Target, human retroviral-like aspartic protease 1: SMGKGYYLKGKIGKVPVRFLVDSGAQVSVVHPNLWEEVTDGDLDTLQPFENVVKVANGAEMKILGVWDTAVSLGKLKLKAQFLVANASAEEAIIGTDVLQDHNAILDFEHRTCTLKGKKFRLLPVGGSLEDEFDLE

Starting antibody Fv, numbered sequentially along each chain: VH: QVQLVQSGAEVKKPGASVKVSCKASGYTFTSDAIHWVRQAPGQGLEWMGWIYPKQGTANYAQKVQGRVTMTADTSTSTAYMDLRSLRSDDTAVYYCARYSKSTGQFVWGQGTTVTVSS VL: DIVMTQTPLSLSVTPGQPASISCKSSQSVLNSKGINKLYWYLQKPGQPPQLLIYEASNRFSGVPDRFSGSGSGTDFTLKISRVEAEDVGIYYCMQFRRLPLTFGQGTKVEIK

The two are predicted to dock like this:
């Protein structure tokens, strides 16, 4: 079996996004291509951040900036701050910063994420499309 | 009205450091980035970097990376640019500038002349 | 980096005559919202740069209507319909589409 992960299906602006839920990551990150697709690279959307940061294991992560935006999960809109960085193959990662800011409850037994009193299905890597619904 | 008021002129020797201040008023200091731009005598304008005062995070132009630190004090609405290991070619007027995301406009400080001579 | 190229680099103008300054960028500065992230500044002798035109064509508050900006994408023009003595200085274009911020070389405008 390959490594496992869980996703939340949502949007930033009008762009559909699968957010990897990573409770081991302290910061939330989006790939520069996603930021460019949503914003057309508009610098009005970025604030400055360090150009390069060393992550665990000593690898370097190049950072374009900090992006404050809204994430849509069904009808729910959440404010989120993302580093715009080419840190992984994943388009978007929700880390503990966003999870804690919104008091997320992750239930891996039932594969749900509760945010603002609404339940959302956590989709396993390779999961069925039928798992994509708001359980509220 | 948005105002950026910078500290006074400085004369330094090579190898020293200089710290230029930029006090902001007339807007929410934490809401917008402060840019730093310099102009050597008889030359054009050169961007040095920018800082996000809310988080204190900064990004620097490659030419000055490693010699510059930009900071912000939100309690006094003041941004700082600290340039170390000064050389004669760092002689310039240093400007801070605030970009407003809401209006698309820049407001500049009056400039701070830094002279580096042996 | 987006390279900004101004022409001419120097311009000597008889008072009351028009002046025109070109600014070309190596990459488009137009965004998907239809906004050109292109700025014109005047730096009078001994003074900081002052904003004349923002987003290619909008006059900043208090700027006389003899100043106008035009163009889109990579080609931009600043026009002064009737040059006055107070217009002497160095004119810069600047882009804020991509970091780093980059400026044209400047155009020195003098009165003959």
């Amino acid at each position: 079996s390959m490594g496992k992960g869980y996703y939340l299906k949502g949007k930033i602006g009008k762009v559909p996004v699968r957010f990897l839920v990573d409770s081991g990551a302290q910061v939330s990150v989006v790939h520069p291509n996603l930021w460019e697709e949503v914003t057309d690279g508009d610098l009005d959307t970025l604030q400055p951040f360090e150009n390069v940061v060393k992550v665990a294991n000593g690898a370097e992560m190049k950072i374009l900036g900090v992006w404050d935006t809204a994430v849509s999960l069904g009808k729910l809109k959440l404010k989120a701050q993302f580093l715009v960085a080419n840190a992984s193959a994943e388009e978007a990662i929700i880390g503990t910063d966003v999870l804690q800011d919104h008091n997320a409850i992750l239930d891996f037994e039932h594969r749900t994420c509760t945010l603002k009193g609404k339940k959302f299905r956590l989709l396993p890597v390779g999961g069925s499309l039928e798992d994509e619904f708001d359980l509220e | 009205q948005v105002q950026l008021v910078q500290s006074g002129a400085e004369v330094k020797k090579p190898g020293a450091s200089v710290k230029v201040s930029c006090k902001a008023s007339g807007y929410t200091f934490t809401s917008d980035a402060i840019h730093w731009v310099r102009q050597a005598p008889g030359q054009g304008l050169e961007w040095m970097g920018w800082i996000y005062p809310k988080q204190g995070t900064a990004n620097y132009a490659q030419k000055v990376q490693g010699r510059v630190t930009m900071t912000a004090d939100t309690s006094t609405s003041t941004a700082y640019m600290d340039l170390r290991s000064l050389r004669s070619d760092d002689t310039a007027v240093y400007y801070c500038a605030r970009y407003s995301k809401s209006t698309g406009q820049f407001v500049w400080g009056q400039g701070t002349t830094v002279t580096v001579s042996s | 980096d987006i390279v900004m190229t101004q022409t001419p680099l120097s311009l000597s103008v008889t008072p009351g005559q028009p002046a025109s300054i070109s600014c070309k960028s190596s990459q488009s500065v137009l965004n998907s919202k239809g906004i050109n992230k292109l700025y014109w500044y005047l730096q009078k002798p001994g003074q900081p740069p002052q904003l004349l035109i923002y987003e290619a064509s909008n006059r900043f508050s208090g700027v006389p209507d003899r100043f106008s900006g035009s163009g889109s994408g990579t080609d931009f023009t600043l026009k002064i319909s009737r040059v006055e003595a107070e217009d002497v200085g160095i004119y810069y274009c600047m882009q804020f589409r991509r970091l780093p911020l980059t400026f044209g070389q400047g155009t020195k405008v003098e009165i003959k």

Every structure and binding outcome here is a computed prediction, and nothing has been measured.

## Step 1: light-chain Phe96

Given asparagine in place of light-chain Phe96, the variant is expected to bind better than the starting design, and it becomes the current lead. The phenyl ring rests against target Leu43, which asparagine only grazes. Heavy-chain Lys101 gains a hydrogen bond to the target's Leu46 backbone, while light-chain Lys33 loses its salt bridge to target Asp42. The benefit may be indirect, since the local contacts do not explain it.

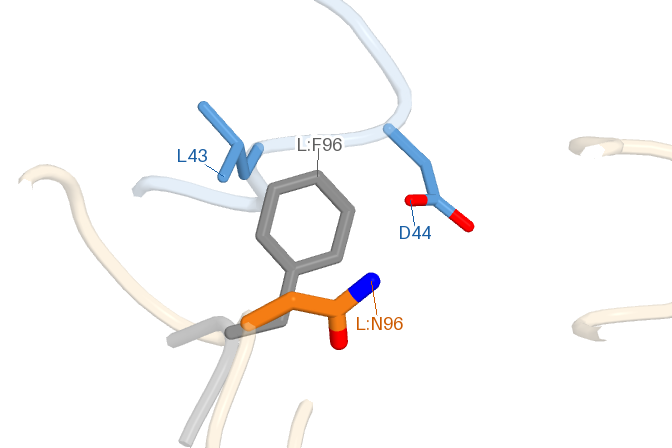
Asparagine (new, orange) in place of light-chain Phe96 (old, gray), with target Leu43 and Asp44 (blue). These views use one predicted model apiece and draw its polar contacts as dashes; the text goes by what most predictions agree on, which may be fewer bonds.

## Step 2: light-chain Leu99

The computed verdict on methionine in place of light-chain Leu99 is reduced binding, so leucine stays. Both side chains lie against target Leu43. Branched leucine may fit it better than flexible methionine, though the contacts leave this open.

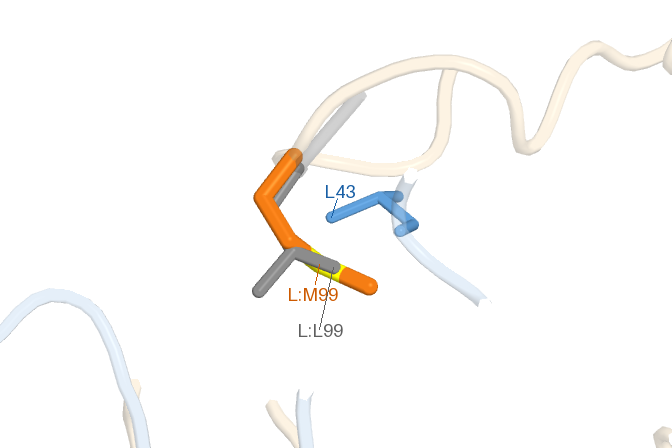
Methionine in place of light-chain Leu99, with target Leu43.

## Step 3: light-chain Arg97

For lysine in place of light-chain Arg97, the predicted binding outlook is slightly positive, and the substitution is kept. Lysine preserves the salt bridge to target Asp40 and the hydrogen bond to its backbone. It gives up a bond to target Gly41, but meets target Asp42 and forms a backbone-to-backbone hydrogen bond with target Leu43. The pose also shifts, so the small gain may not be purely local.

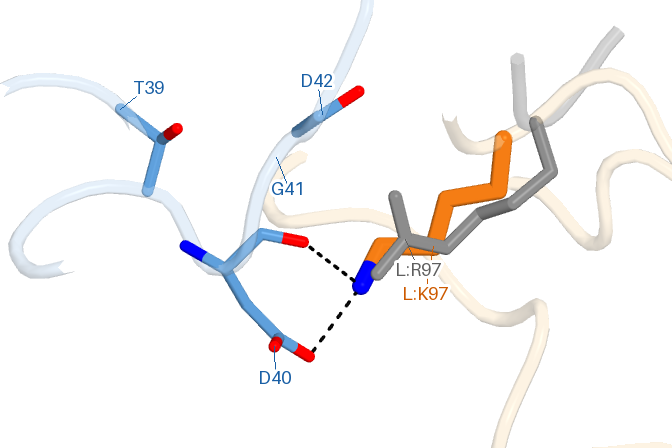
Lysine in place of light-chain Arg97, with target Thr39, Asp40, Gly41 and Asp42.

## Step 4: heavy-chain Gln105

If the binder carries glutamate in place of heavy-chain Gln105, it is predicted to bind about as strongly, and the current lead stands. Neither residue keeps a steady contact with the target, which probably explains why the added charge matters little.

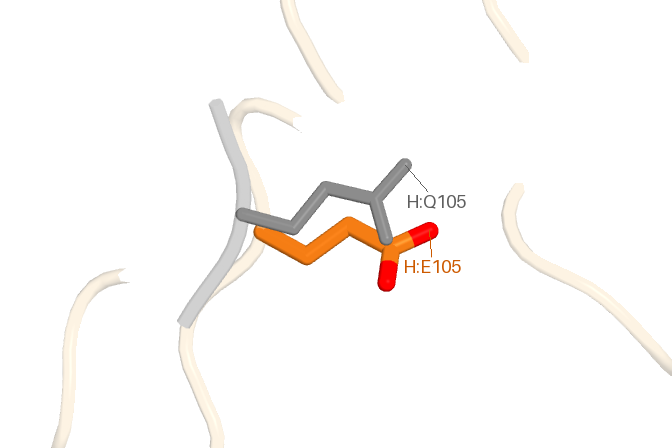
Glutamate in place of heavy-chain Gln105, with no target residue near enough to draw.

## Step 5: light-chain Lys37

With asparagine in place of light-chain Lys37, the modelled grip is far worse, so lysine stays. Lysine lies against target Asp44 and forms a salt bridge with it, whereas the variant cannot be placed reliably on the target. A shorter, neutral amide presumably cannot replace that charge pairing.

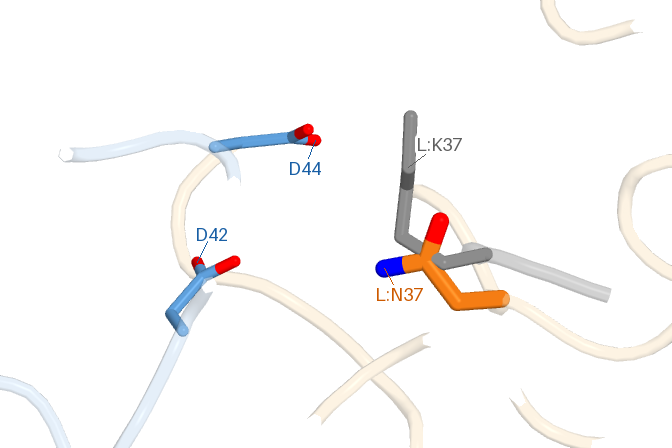
Asparagine in place of light-chain Lys37, with target Asp42 and Asp44.

## Step 6: heavy-chain Thr57

Isoleucine in place of heavy-chain Thr57: predicted to be a slightly poorer binder than the current lead, and set aside. Threonine touches target Ile63, and isoleucine adds target Phe49 and Lys54. Losses elsewhere, including the contact of heavy-chain Lys54 with target Glu50, may offset the extra packing.

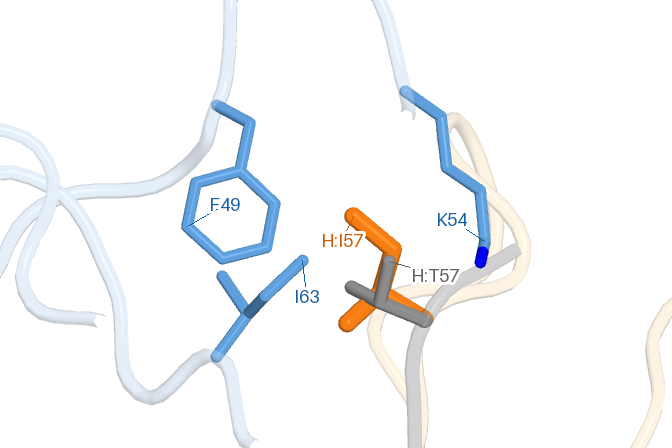
Isoleucine in place of heavy-chain Thr57, with target Phe49, Lys54 and Ile63.

## Step 7: heavy-chain Tyr52

Given isoleucine in place of heavy-chain Tyr52, binding is expected to fall short of the current lead, so tyrosine stays. Tyrosine sits against target Pro48 and Phe49 and hydrogen-bonds to the target's Leu64 backbone. Isoleucine meets target Gln47 and Pro48 in a shifted pose. The site appears to prefer a broad ring with a polar tip to a compact aliphatic group.

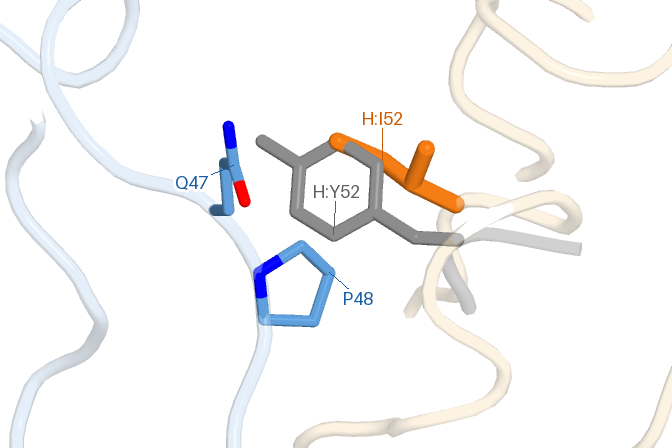
Isoleucine in place of heavy-chain Tyr52, with target Gln47 and Pro48 and the old binder overlaid on the new pose.

## Step 8: light-chain Arg98

The predicted verdict on asparagine in place of light-chain Arg98 is reduced binding, and the substitution is dropped. Arginine forms salt bridges with target Glu36 and Asp40 and bonds to the latter's backbone. Asparagine only brushes target Gly41 and Leu43, and the binder moves. This acidic patch probably needs both reach and positive charge.

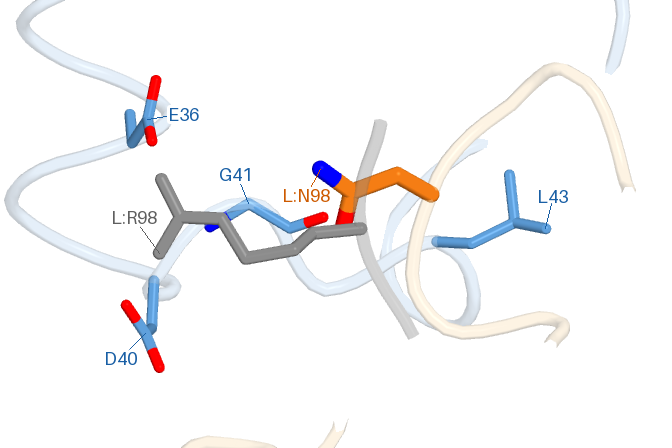
Asparagine in place of light-chain Arg98, with target Glu36, Asp40, Gly41 and Leu43.

## Step 9: heavy-chain Gln55

For isoleucine in place of heavy-chain Gln55, the computed binding outlook is negative, so glutamine remains. Glutamine touches target Phe49 and hydrogen-bonds to the target backbone at Val52 and Val53. Isoleucine finds no lasting contact as the pose changes, plausibly because its side chain cannot make such bonds.

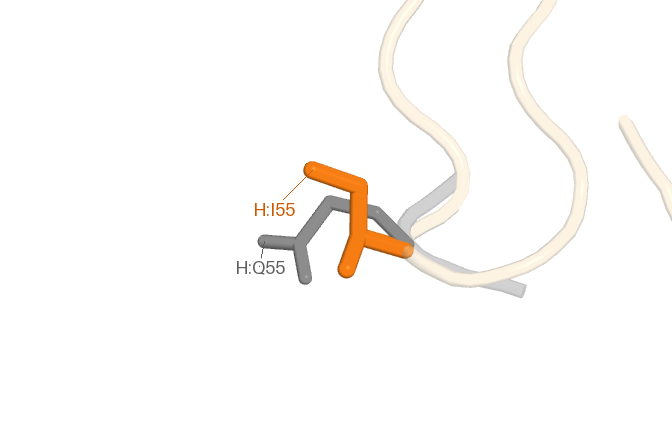
Isoleucine in place of heavy-chain Gln55, with the old binder overlaid on the new pose and no target residue near enough to draw.

## Step 10: light-chain Leu99

If the binder has glycine in place of light-chain Leu99, it is expected to bind less strongly, and leucine is retained. Removing the side chain nearly erases the contact with target Leu43. Together with the methionine result, this suggests that both hydrophobic bulk and shape matter here.

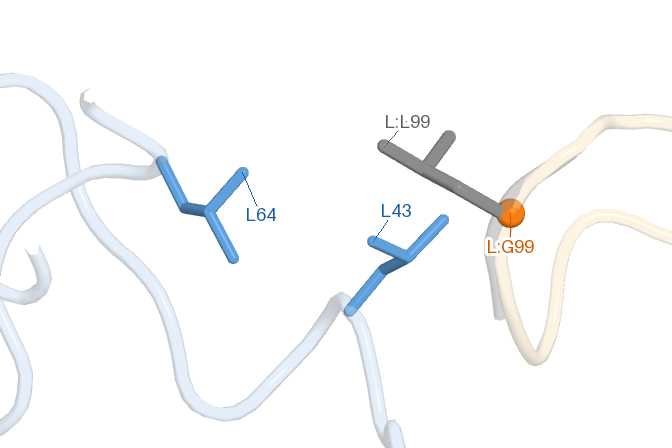
Glycine in place of light-chain Leu99, with target Leu43 and Leu64.

## Step 11: heavy-chain Ser31

With tryptophan in place of heavy-chain Ser31, the predicted grip is about the same, and the current lead is unchanged. Serine scarcely reaches target Pro48 and Glu50, and the large indole finds no stable partner. Although the pose shifts, this position seems peripheral.

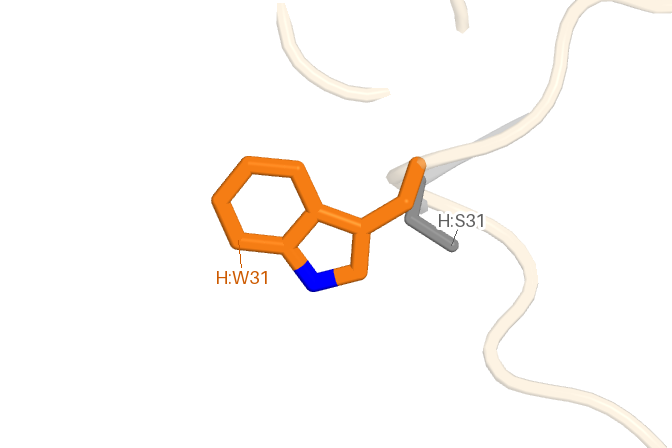
Tryptophan in place of heavy-chain Ser31, with the old binder overlaid on the new pose and no target residue near enough to draw.

## Step 12: heavy-chain Asn59

Methionine in place of heavy-chain Asn59: modelled as a far poorer binder than the current lead, and discarded. Asparagine hydrogen-bonds to the target's Ile63 backbone, while the variant yields no trustworthy binding arrangement. Loss of a polar anchor is a plausible cause.

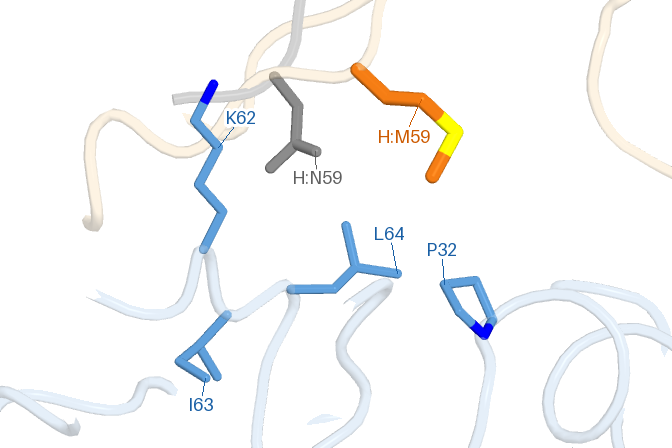
Methionine in place of heavy-chain Asn59, with target Pro32, Lys62, Ile63 and Leu64.

## Step 13: light-chain Asn31

Given arginine in place of light-chain Asn31, binding is expected to fall far short of the current lead, so asparagine stays. Asparagine rests on target Asp42 and hydrogen-bonds to target Asp44. With arginine, the binder's placement becomes uncertain. Positive charge usually suits acidic neighbours, but this side chain may be too long for the space.

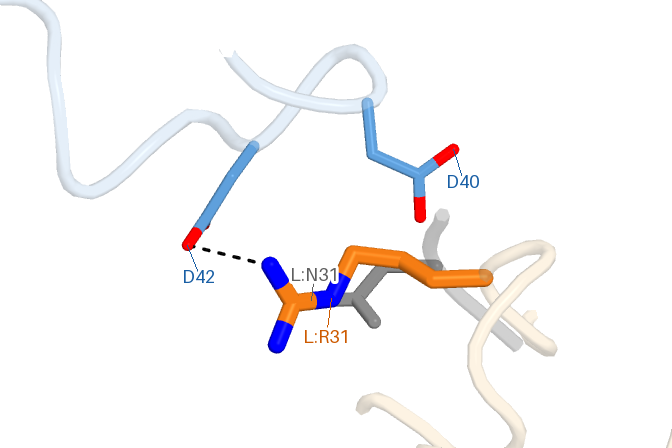
Arginine in place of light-chain Asn31, with target Asp40 and Asp42 and the old binder overlaid on the new pose.

## Step 14: light-chain Ser32

The computed verdict on asparagine in place of light-chain Ser32 is improved binding, and this variant becomes the current lead. Serine hydrogen-bonds to target Asp42, whereas the longer asparagine bonds to the target's Val38 backbone. The pose shifts, bringing heavy-chain Ala33 against target Pro48 and heavy-chain Trp50 against target Leu43 and Gln47. Those tryptophan contacts also appear without benefit in steps 7, 8, 9 and 11, so the new hydrogen bond is the likelier explanation.

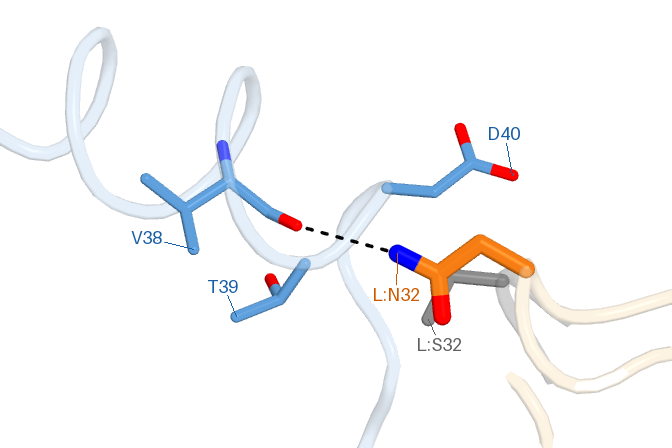
Asparagine in place of light-chain Ser32, with target Val38, Thr39 and Asp40 and the old binder overlaid on the new pose.

## Step 15: heavy-chain Ala58

For leucine in place of heavy-chain Ala58, the predicted binding outlook is strongly negative, so alanine stays. Alanine skims the target loop from Pro48 to Asn51. Leucine instead meets target Leu64 in an altered pose, and heavy-chain Ala33 and Trp50 both lose target Pro48. The added bulk may displace the heavy chain.

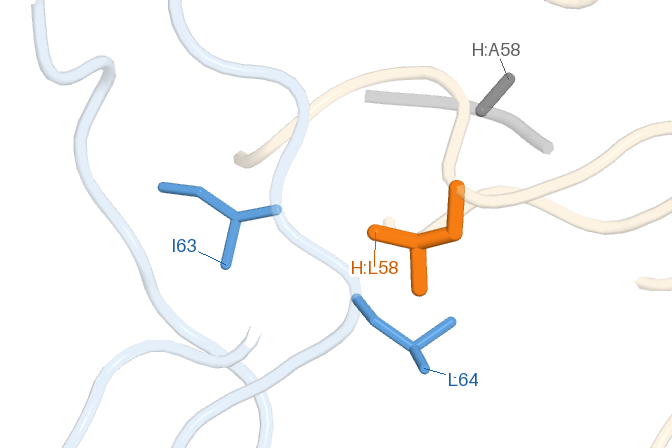
Leucine in place of heavy-chain Ala58, with target Ile63 and Leu64 and the old binder overlaid on the new pose.

## Step 16: light-chain Lys97

If the binder returns to arginine in place of light-chain Lys97, it is predicted to bind far less strongly, and lysine is kept. Arginine retains the salt bridge to target Asp40 and regains the bond to target Gly41, but loses the packing against target Asp42 and the backbone pairing with target Leu43. Light-chain Asn31 also loses its hydrogen bond to target Asp42. The gap is much wider than in step 3, suggesting that lysine matters more once light-chain Asn32 is present.

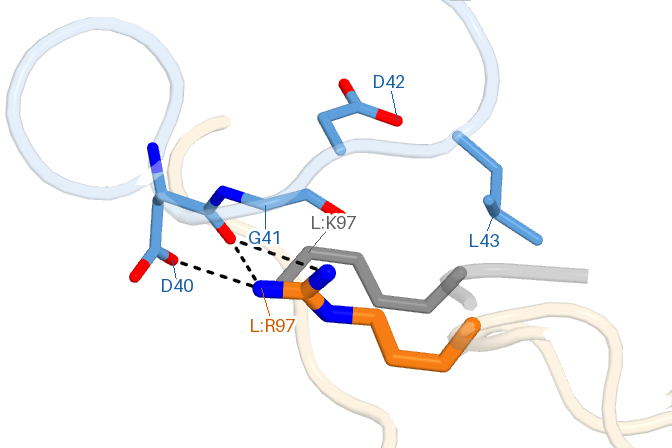
Arginine in place of light-chain Lys97, with target Asp40, Gly41, Asp42 and Leu43.

## Step 17: light-chain Asn32

With leucine in place of light-chain Asn32, the modelled grip is worse, so asparagine remains. Leucine leans on target Thr39 and Asp40 but lacks the hydrogen bond to the target's Val38 backbone. Since serine also misses that bond, the position seems to reward reach and polarity together.

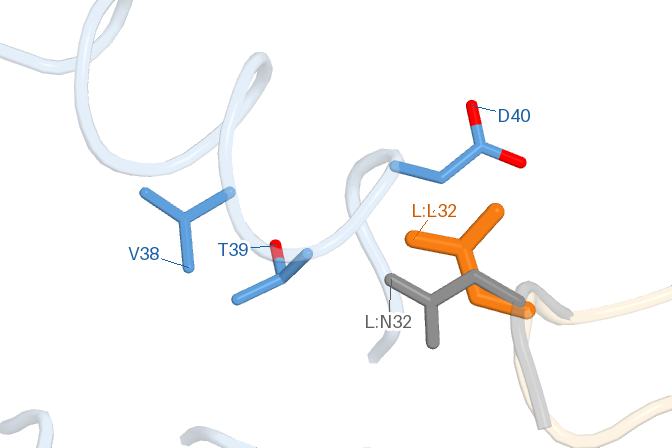
Leucine in place of light-chain Asn32, with target Val38, Thr39 and Asp40.

## Step 18: heavy-chain Ala58

Asparagine in place of heavy-chain Ala58: expected to be a far poorer binder than the current lead, and not retained. Its backbone gains a hydrogen bond with that of target Glu50, but heavy-chain Ala33 loses target Pro48, and heavy-chain Gln65 and Lys101 lose their bonds to target Asn51 and Leu46, respectively. Polar and nonpolar replacements both fare badly, which points to size as the constraint.

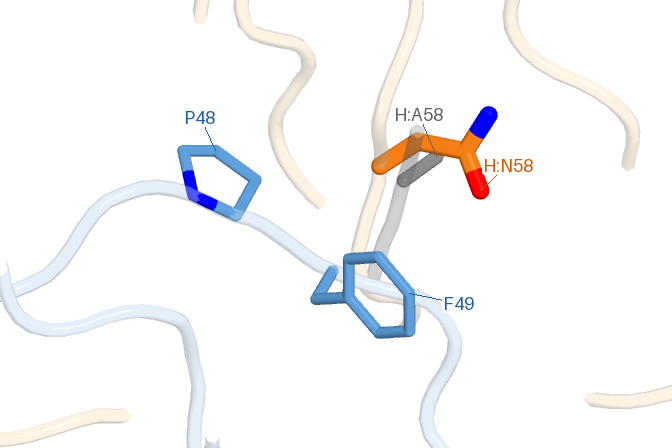
Asparagine in place of heavy-chain Ala58, with target Pro48 and Phe49.

## Final design

Best design overall: VH: QVQLVQSGAEVKKPGASVKVSCKASGYTFTSDAIHWVRQAPGQGLEWMGWIYPKQGTANYAQKVQGRVTMTADTSTSTAYMDLRSLRSDDTAVYYCARYSKSTGQFVWGQGTTVTVSS VL: DIVMTQTPLSLSVTPGQPASISCKSSQSVLNNKGINKLYWYLQKPGQPPQLLIYEASNRFSGVPDRFSGSGSGTDFTLKISRVEAEDVGIYYCMQNKRLPLTFGQGTKVEIK

It carries three light-chain substitutions: asparagine in place of Ser32, asparagine in place of Phe96 and lysine in place of Arg97. It is predicted to bind far better than the starting design, with moderate confidence in the modelled interface.

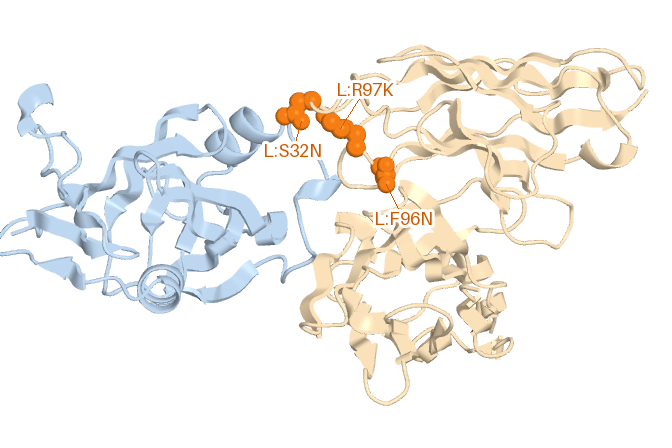
The final complex, with the target pale blue, the binder pale orange and the side chains that differ from the start as orange spheres.

## What the predictions favor

Along the target's acidic stretch from Glu36 to Asp44, the predictions favor precisely placed positive charges: light-chain Lys37 for target Asp44, light-chain Lys97 for target Asp40 and light-chain Arg98 for target Glu36. They favor compact amides nearby, with light-chain Asn31 and Asn32 bonding to target Asp42 and the target's Val38 backbone. Beside target Leu43, the light chain does best with leucine at 99 and with asparagine rather than phenylalanine at 96.

On the heavy chain, the favored design lays aromatic Trp50 and Tyr52 against target Gln47 and Pro48, and polar Asn59 bonds to target Asn51. Heavy-chain Tyr99 and Lys101 hold target Asp44, although neither they nor heavy-chain Trp50 are tested by substitution.

The predictions argue against enlarging heavy-chain Ala58 or putting aliphatic side chains at heavy-chain 52, 55, 59 and, more mildly, 57. On the light chain, they disfavor removing the charge at 37 or 98, placing leucine at 32, and using arginine at 31 or 97, however acidic the facing surface is.